The target is a helix-turn-helix type 11 domain-containing protein.

Target sequence: MSKVNLEEQDNGRQNRILLDCFRKVLDERLTKKQKFIVEFLQVNRPDNITRLAKFLSQELDCSESCVWNNLNALKRCGLVVNGENRPVRLSDVCIVVFRGDSNG

Starting minibinder sequence: MEKDENLSKEAKKAVYKFNFKFMKKASRKQLLRGLREVYEENGERSFFKELVKYARGFSPKLYKKIKEVVKEIL

The predicted pose of the binder on its target:
Amino acid sequence: MSKVNLEEQDNGRQNRILLDCFRKVLDERLTKKQKFIVEFLQVNRPDNITRLAKFLSQELDCSESCVWNNLNALKRCGLVVNGENRPVRLSDVCIVVFRGDSNG
Amino acid sequence: MEKDENLSKEAKKAVYKFNFKFMKKASRKQLLRGLREVYEENGERSFFKELVKYARGFSPKLYKKIKEVVKEIL
């Protein structure tokens, strides 16, 4: 095992550790509703924001105004961005944090 | 196009910068609970060295806060 191989393993482990720390601290800062929205957007590509707001209102058992407040909070902190011409999506940095140790 | 989805050096810097800014705004309790969970799931002390190292390069205030939290966990 050469010095190069050890450094590559350390970089991969260091990146995974940092992403885990980022993810866990991010989870502590998000409300339950915000975490659900982030997790939903990780696997779904909604094409209609009005329909999305109604769906999330039902899933979270809260008003649509509550959904909009949580979406806006996520936009203000940089985890959610407006997609070009629709839809709302996770920012690139949010995607990396939540998918960091998944094989792509 | 999928090659661009692999982290470039610029994308990796942006991810770290955003997340350390986000951690800087976290309360001490939020940091403690989040980082303690990482420690409990991994069981190794060495990986906090990397977190502290990178936080030092980002912000002296964040470095101090993270170092104190890590000492409480360990």

Every structure and binding outcome here comes from computation, and none has been measured.

The first step makes the change Phe18→Leu in helix 1 of the binder, and it is predicted to be damaging. Phe18 rests against target Cys77, Gly78, Leu79 and Val93, whereas the leucine variant cannot be placed reliably on the target. The starting design may need the larger ring to reach this patch. It remains the template, the design on which the next change is made.

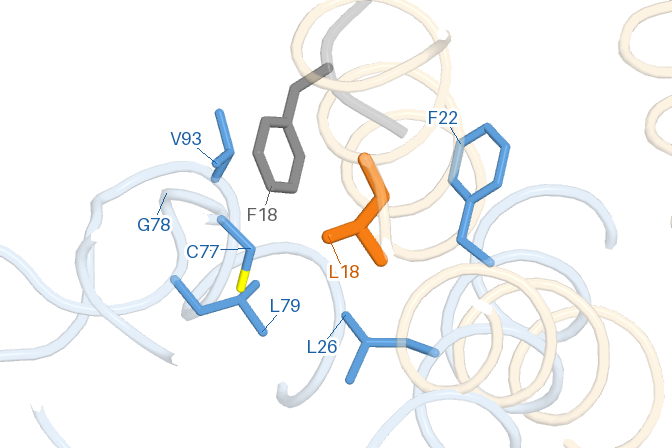
Phe18→Leu is overlaid on the earlier pose, with the old side chain gray, the new one orange and target residues, including Cys77, Leu79 and Val93, blue. Only one of the repeated predictions is pictured each time, with dashes for its possible hydrogen bonds; a bond that most other predictions lack is treated as absent in the text.

Next, Asn19→Leu in helix 1 comes with Glu50→Asn in helix 3, and the pair is predicted to be tolerated. Binder Leu19 keeps the asparagine's contact with target Phe22 and adds Cys21, while position 50 goes from touching target Gln14 to hydrogen bonding with it. The binder shifts, gaining some contacts and losing others, which may cancel out. Neither change is kept.

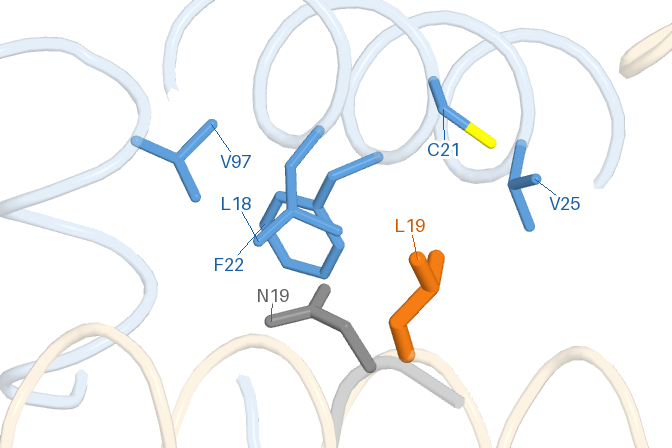
Asn19→Leu is shown beside target Cys21, Phe22 and Val25.

Gln30→Met and Arg33→Met, both in helix 2, are together expected to reduce affinity. In the template, Gln30 lies against target Glu28 and Arg29, and Arg33 forms a salt bridge with that glutamate. The variant has no dependable binding geometry. Methionine cannot replace the charge pairing, a plausible cause, although the two changes cannot be separated. Both are dropped.

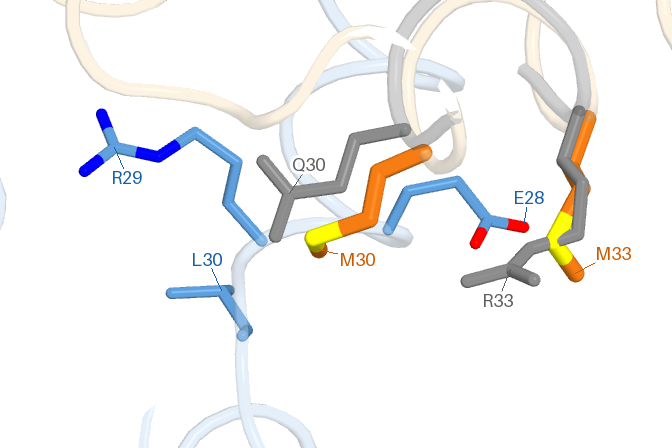
Gln30→Met and Arg33→Met are overlaid on the earlier pose near target Glu28 and Arg29.

With Ala26→Asp in the loop after helix 1 and Glu37→Asp in helix 2, the modelled interface deteriorates. Ala26 touches target Arg29 and Glu37 pairs with target Lys24, but the variant's position is too uncertain to assign contacts. A shorter acid at 37 may miss the lysine, or a charge at 26 may be unwelcome near target Glu28. The template stands.

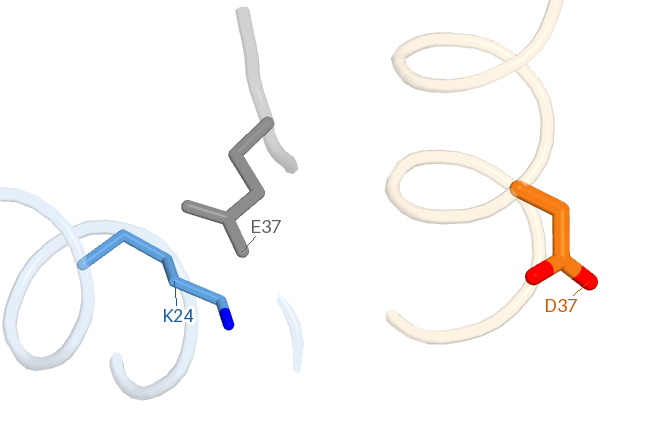
Glu37→Asp is overlaid on the earlier pose beside target Lys24.

Asn19→Leu, now made alone, is predicted to be damaging and is set aside. The asparagine contacts target Phe22, and with leucine no convincing complex emerges. The contacts do not explain why the same change is tolerated alongside Glu50→Asn.

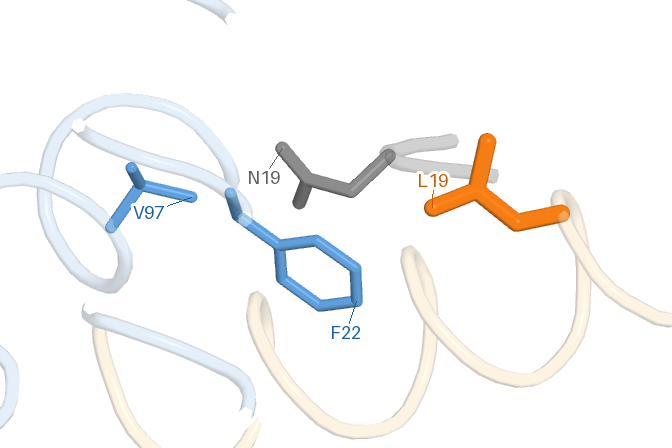
Asn19→Leu is overlaid on the earlier pose near target Phe22 and Val97.

The loop change Ala26→Leu is expected to enhance affinity greatly. Alanine reaches only target Arg29, while leucine lies against both Glu28 and Arg29. Long charged side chains have hydrocarbon stems, which may suit leucine better than a small alanine or a charged aspartate.

The whole binder also moves. Its Glu5 now meets target Asn15 and Arg16, its Val15 leaves target Val93 and Val96, and its Tyr16 gives up a hydrogen bond to target Asn15. Some of the benefit may therefore come from the new orientation. This variant becomes the template.

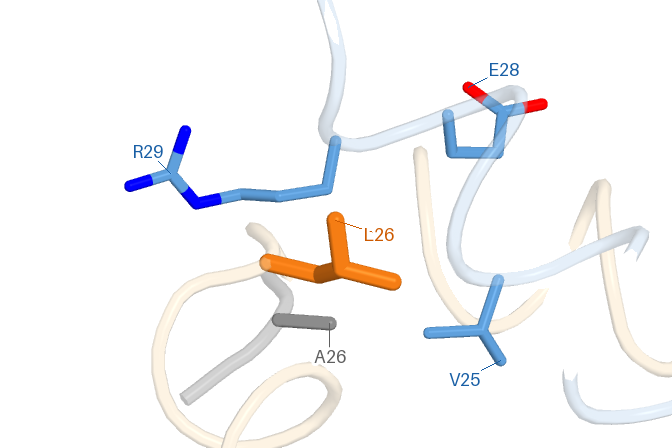
Ala26→Leu is shown with target Val25, Glu28 and Arg29.

When Gln30→Tyr is made in helix 2, the modelled interface deteriorates sharply. In this template the glutamine sits against target Glu28 and hydrogen bonds to its backbone. Tyrosine only grazes that residue, and binder Glu5 loses contact with target Leu19. A flexible amide can probably reach the backbone where a rigid ring cannot, and Gln30 stays.

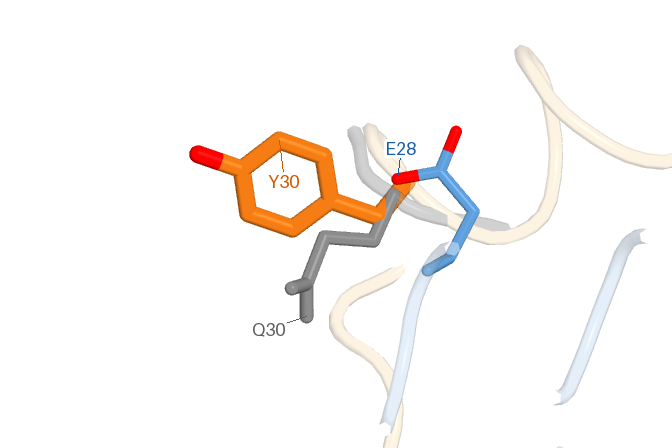
Gln30→Tyr is shown next to target Glu28.

Leu7→His, in the binder's N-terminal loop, is predicted to be severely damaging. Leucine rests on target Asn15 and Leu19, but histidine finds no lasting partner. Nearby, binder Glu5 loses its hold on target Asn15 and Arg16, which suggests that a nonpolar residue at 7 helps pin down the whole loop. The leucine is retained.

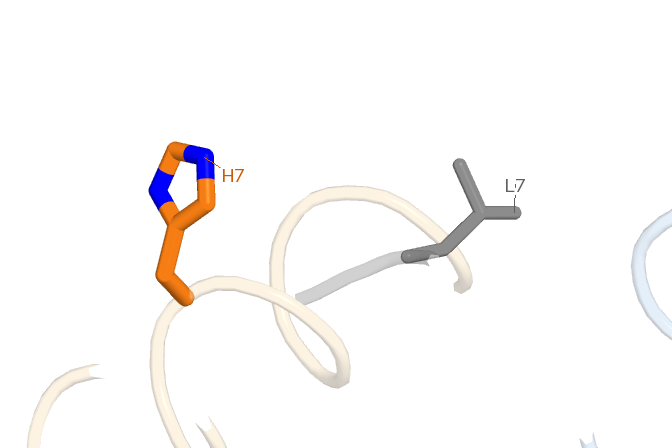
Leu7→His is shown with the old binder overlaid on the new pose and no target residue near enough to draw.

The next step, Asn42→Trp in helix 2, leaves predicted affinity about the same. Asparagine touches target Ile17 and hydrogen bonds to Asp20. Tryptophan does both, spreads over target Arg13 and Arg16, and adds a backbone hydrogen bond with Arg13. The extra contacts bring no evident benefit, so a wider footprint alone is a poor guide. The template keeps Asn42.

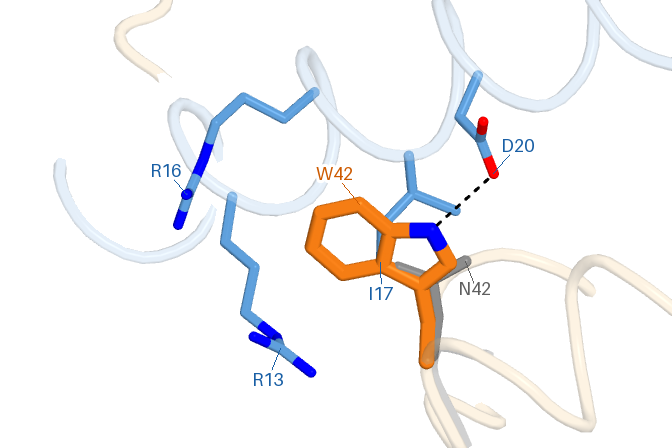
Asn42→Trp is shown among target Arg13, Arg16, Ile17 and Asp20.

Combining Asn19→Leu in helix 1 with Gly34→Ile in helix 2 is predicted to be advantageous. Binder Leu19 holds the contact with target Phe22 and extends to Val25. Gly34 scarcely reaches target Lys24 and Glu28, whereas isoleucine settles against both and against Val25 as well.

The two helices thus bring nonpolar side chains around the same target valine, and better burial of it is a reasonable explanation. Isoleucine also favors a helix more than glycine does. Neither change is tested alone on this template, so the credit belongs to the pair, and both are carried forward.

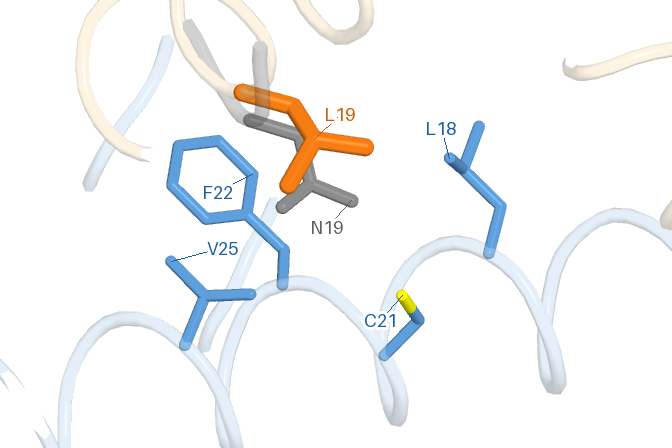
Asn19→Leu is shown facing target Leu18, Cys21, Phe22 and Val25.

In helix 3, Phe47→Met is predicted to be tolerated. The ring covers target Ile17, Leu18 and Cys21, and methionine keeps all but the cysteine. A flexible hydrophobic chain appears to serve this patch about as well as an aromatic one. The change is not adopted.

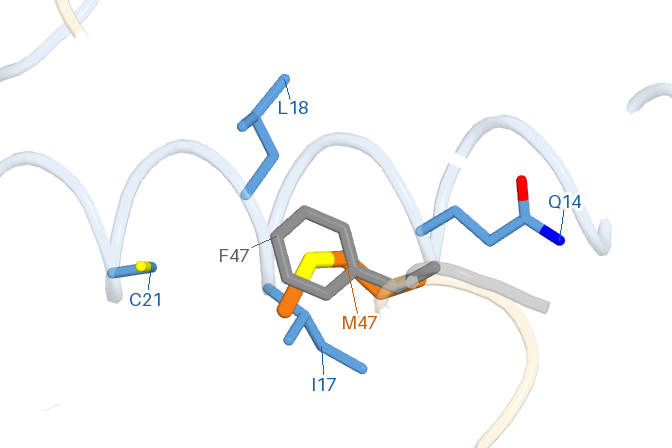
Phe47→Met is shown against target Ile17, Leu18 and Cys21.

Val38→Trp in helix 2 is expected to reduce affinity. Valine fits against target Cys21 and Lys24. Tryptophan adds target Ile17 and Asp20, with a hydrogen bond to the Ile17 backbone, but binder Lys12, Asn42 and Glu44 lose contacts with target Asn15, Ile17 and Arg13, respectively. The bulky ring may make room for itself at the expense of the surrounding fit. Val38 remains.

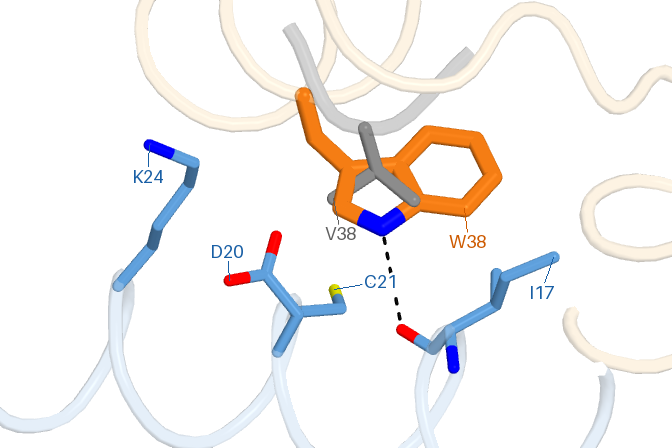
Val38→Trp is shown with target Ile17, Asp20, Cys21 and Lys24.

After Asp4→Thr and Leu7→Phe in the N-terminal loop, the modelled interface is of much the same quality. Thr4 touches target Gly12, where aspartate has no consistent contact in this template. Phe7 keeps the leucine's contact with target Asn15 and also reaches Leu19 and Val96. Set beside the histidine variant, this suggests that position 7 accepts a ring if it is nonpolar. The template is unchanged.

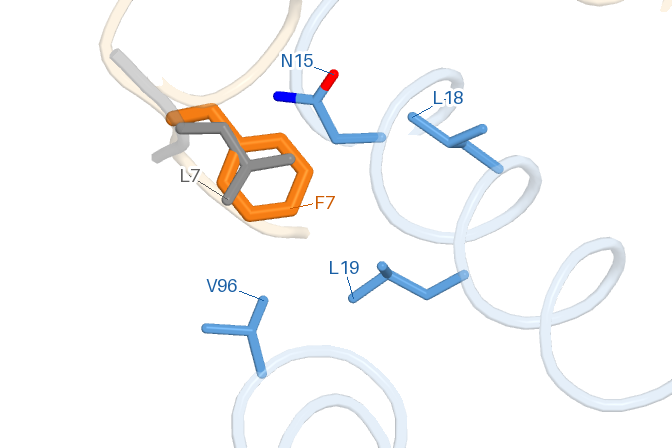
Leu7→Phe is shown near target Asn15, Leu19 and Val96.

Phe18→Leu is made again on the current template, and the modelled interface improves. Both side chains contact target Phe22, Gly78 and Val93, so the contacts alone do not explain the gain. Since the first step, however, the binder has shifted and acquired Leu19, Leu26 and Ile34. With that support, the smaller side chain may fit more comfortably. An outcome on one template need not hold on another, and binder Leu18 is now kept.

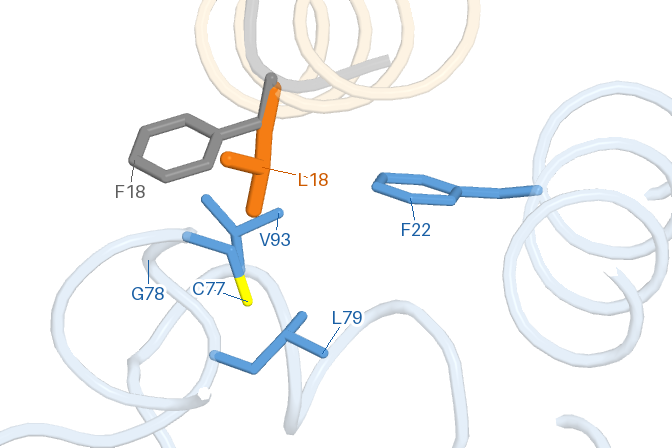
Phe18→Leu is shown beside target Phe22, Gly78 and Val93.

Ile34→Val in helix 2 and Phe47→Trp in helix 3 are jointly predicted to be tolerated. The shorter valine still meets target Lys24 and Glu28 but lets go of Val25. Tryptophan covers target Ile17, Leu18 and Cys21, as phenylalanine does, and adds Gln14. A loss at one site may offset a gain at the other, or both may matter little. Neither enters the template.

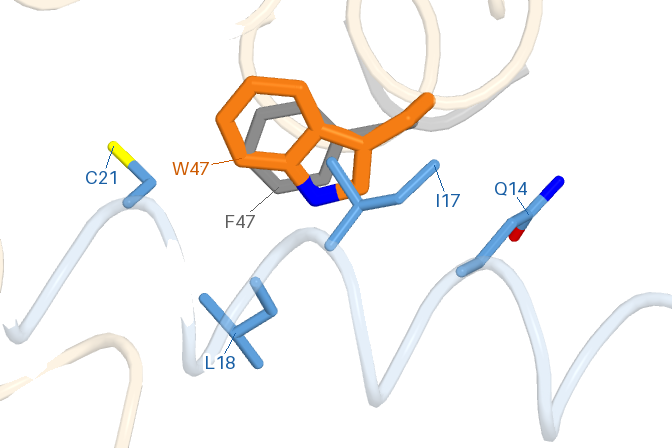
Phe47→Trp is shown with target Gln14, Ile17, Leu18 and Cys21.

Near the binder's N terminus, Lys3→Pro is expected to have little effect on affinity. Lysine only brushes target Arg16 and Asn103, and proline makes no persistent contact. There seems to be little to lose at this position, and the template is left as it is.

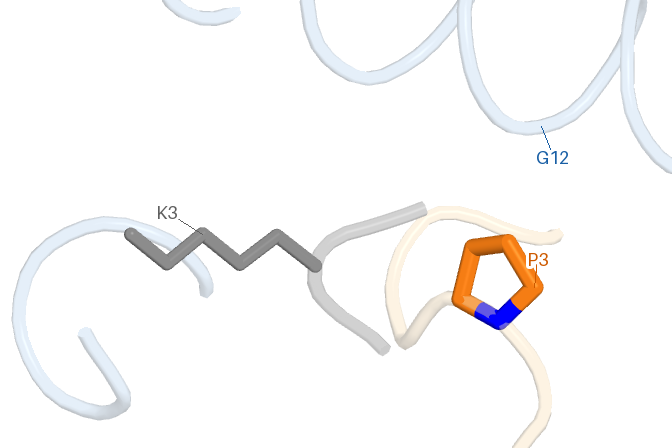
Lys3→Pro is shown near target Gly12, with the old binder overlaid on the new pose.

The step that pairs Leu19→Val in helix 1 with Glu50→His in helix 3 is predicted to be damaging. Valine retains target Phe22 but no longer reaches Val25. His50 hydrogen bonds to target Gln14, which the glutamate hardly meets. Lost cover over target Val25 may outweigh that bond, though the histidine could also be responsible. Both changes are discarded.

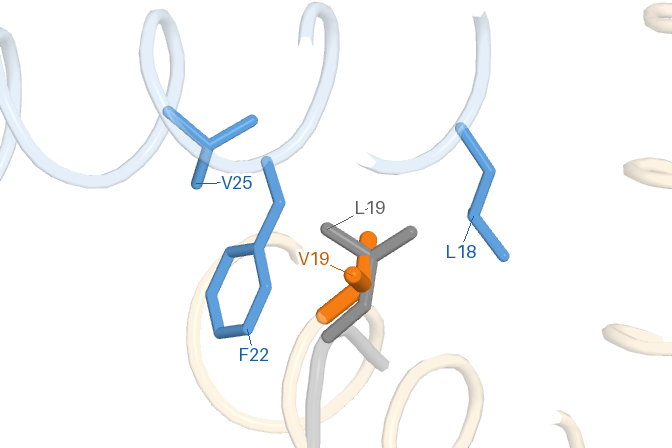
Leu19→Val is shown facing target Leu18, Phe22 and Val25.

Glu5→Val in the N-terminal loop is predicted to be tolerated. The salt bridge to target Arg99 disappears, while valine keeps the contacts with target Asn15 and Leu19 and adds Arg16 and Gly100. Backbone hydrogen bonds with target Gly12 and Asn15 survive, so the main chain may matter more here than the charge. Glu5 stays in place.

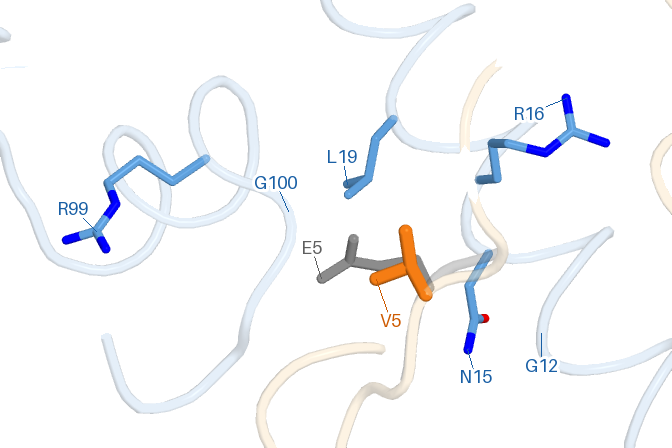
Glu5→Val is shown among target Gly12, Asn15, Arg16, Leu19 and Arg99.

The best design of the series carries Phe18→Leu, Asn19→Leu, Ala26→Leu and Gly34→Ile. Its interface is modelled with confidence, and its predicted binding is far better than that of the starting design.

Final sequence: MEKDENLSKEAKKAVYKLLFKFMKKLSRKQLLRILREVYEENGERSFFKELVKYARGFSPKLYKKIKEVVKEIL

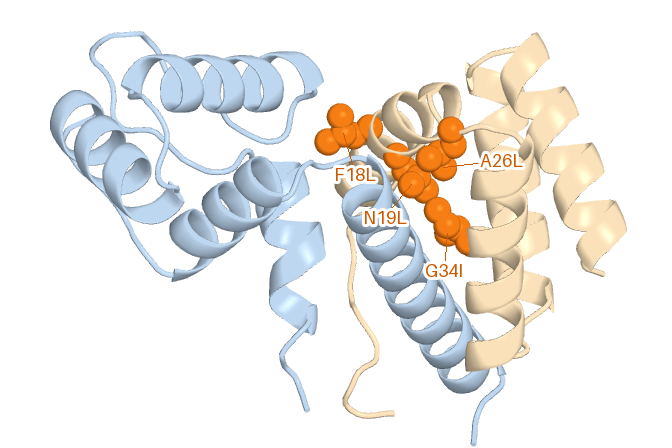
The whole final complex is shown with the target pale blue, the binder pale orange and the side chains that differ from the start as orange spheres.

Against this target, the predictions favor medium-sized aliphatic side chains around target Phe22 and Val25. Binder Leu18 and Leu19 meet the phenylalanine, and binder Leu19, Leu26 and Ile34 surround the valine. Leucine at 26, which also lies along target Glu28 and Arg29, gives the largest predicted gain. Leu19 and Ile34 are supported as a pair, and leucine at 18 is favored only in the later setting. Binder Phe22 and Phe47 extend this nonpolar face, and position 47 accepts other large hydrophobic residues.

Around that core, the models favor polar partners matched to the target: binder Gln30 and Arg33 for target Glu28, binder Glu37 and Glu41 for target Lys24, and binder Glu44 for target Arg13. The N-terminal loop appears to need its backbone hydrogen bonds at position 5 and a nonpolar side chain at 7.

The predictions argue most strongly against tyrosine at binder position 30 and histidine at 7, and also against tryptophan at 38. They disfavor, as pairs, methionines at 30 and 33, aspartates at 26 and 37, and valine at 19 with histidine at 50. Overall, they reward filling the space around target Val25 while keeping the polar rim intact, and show no gain from adding large rings elsewhere.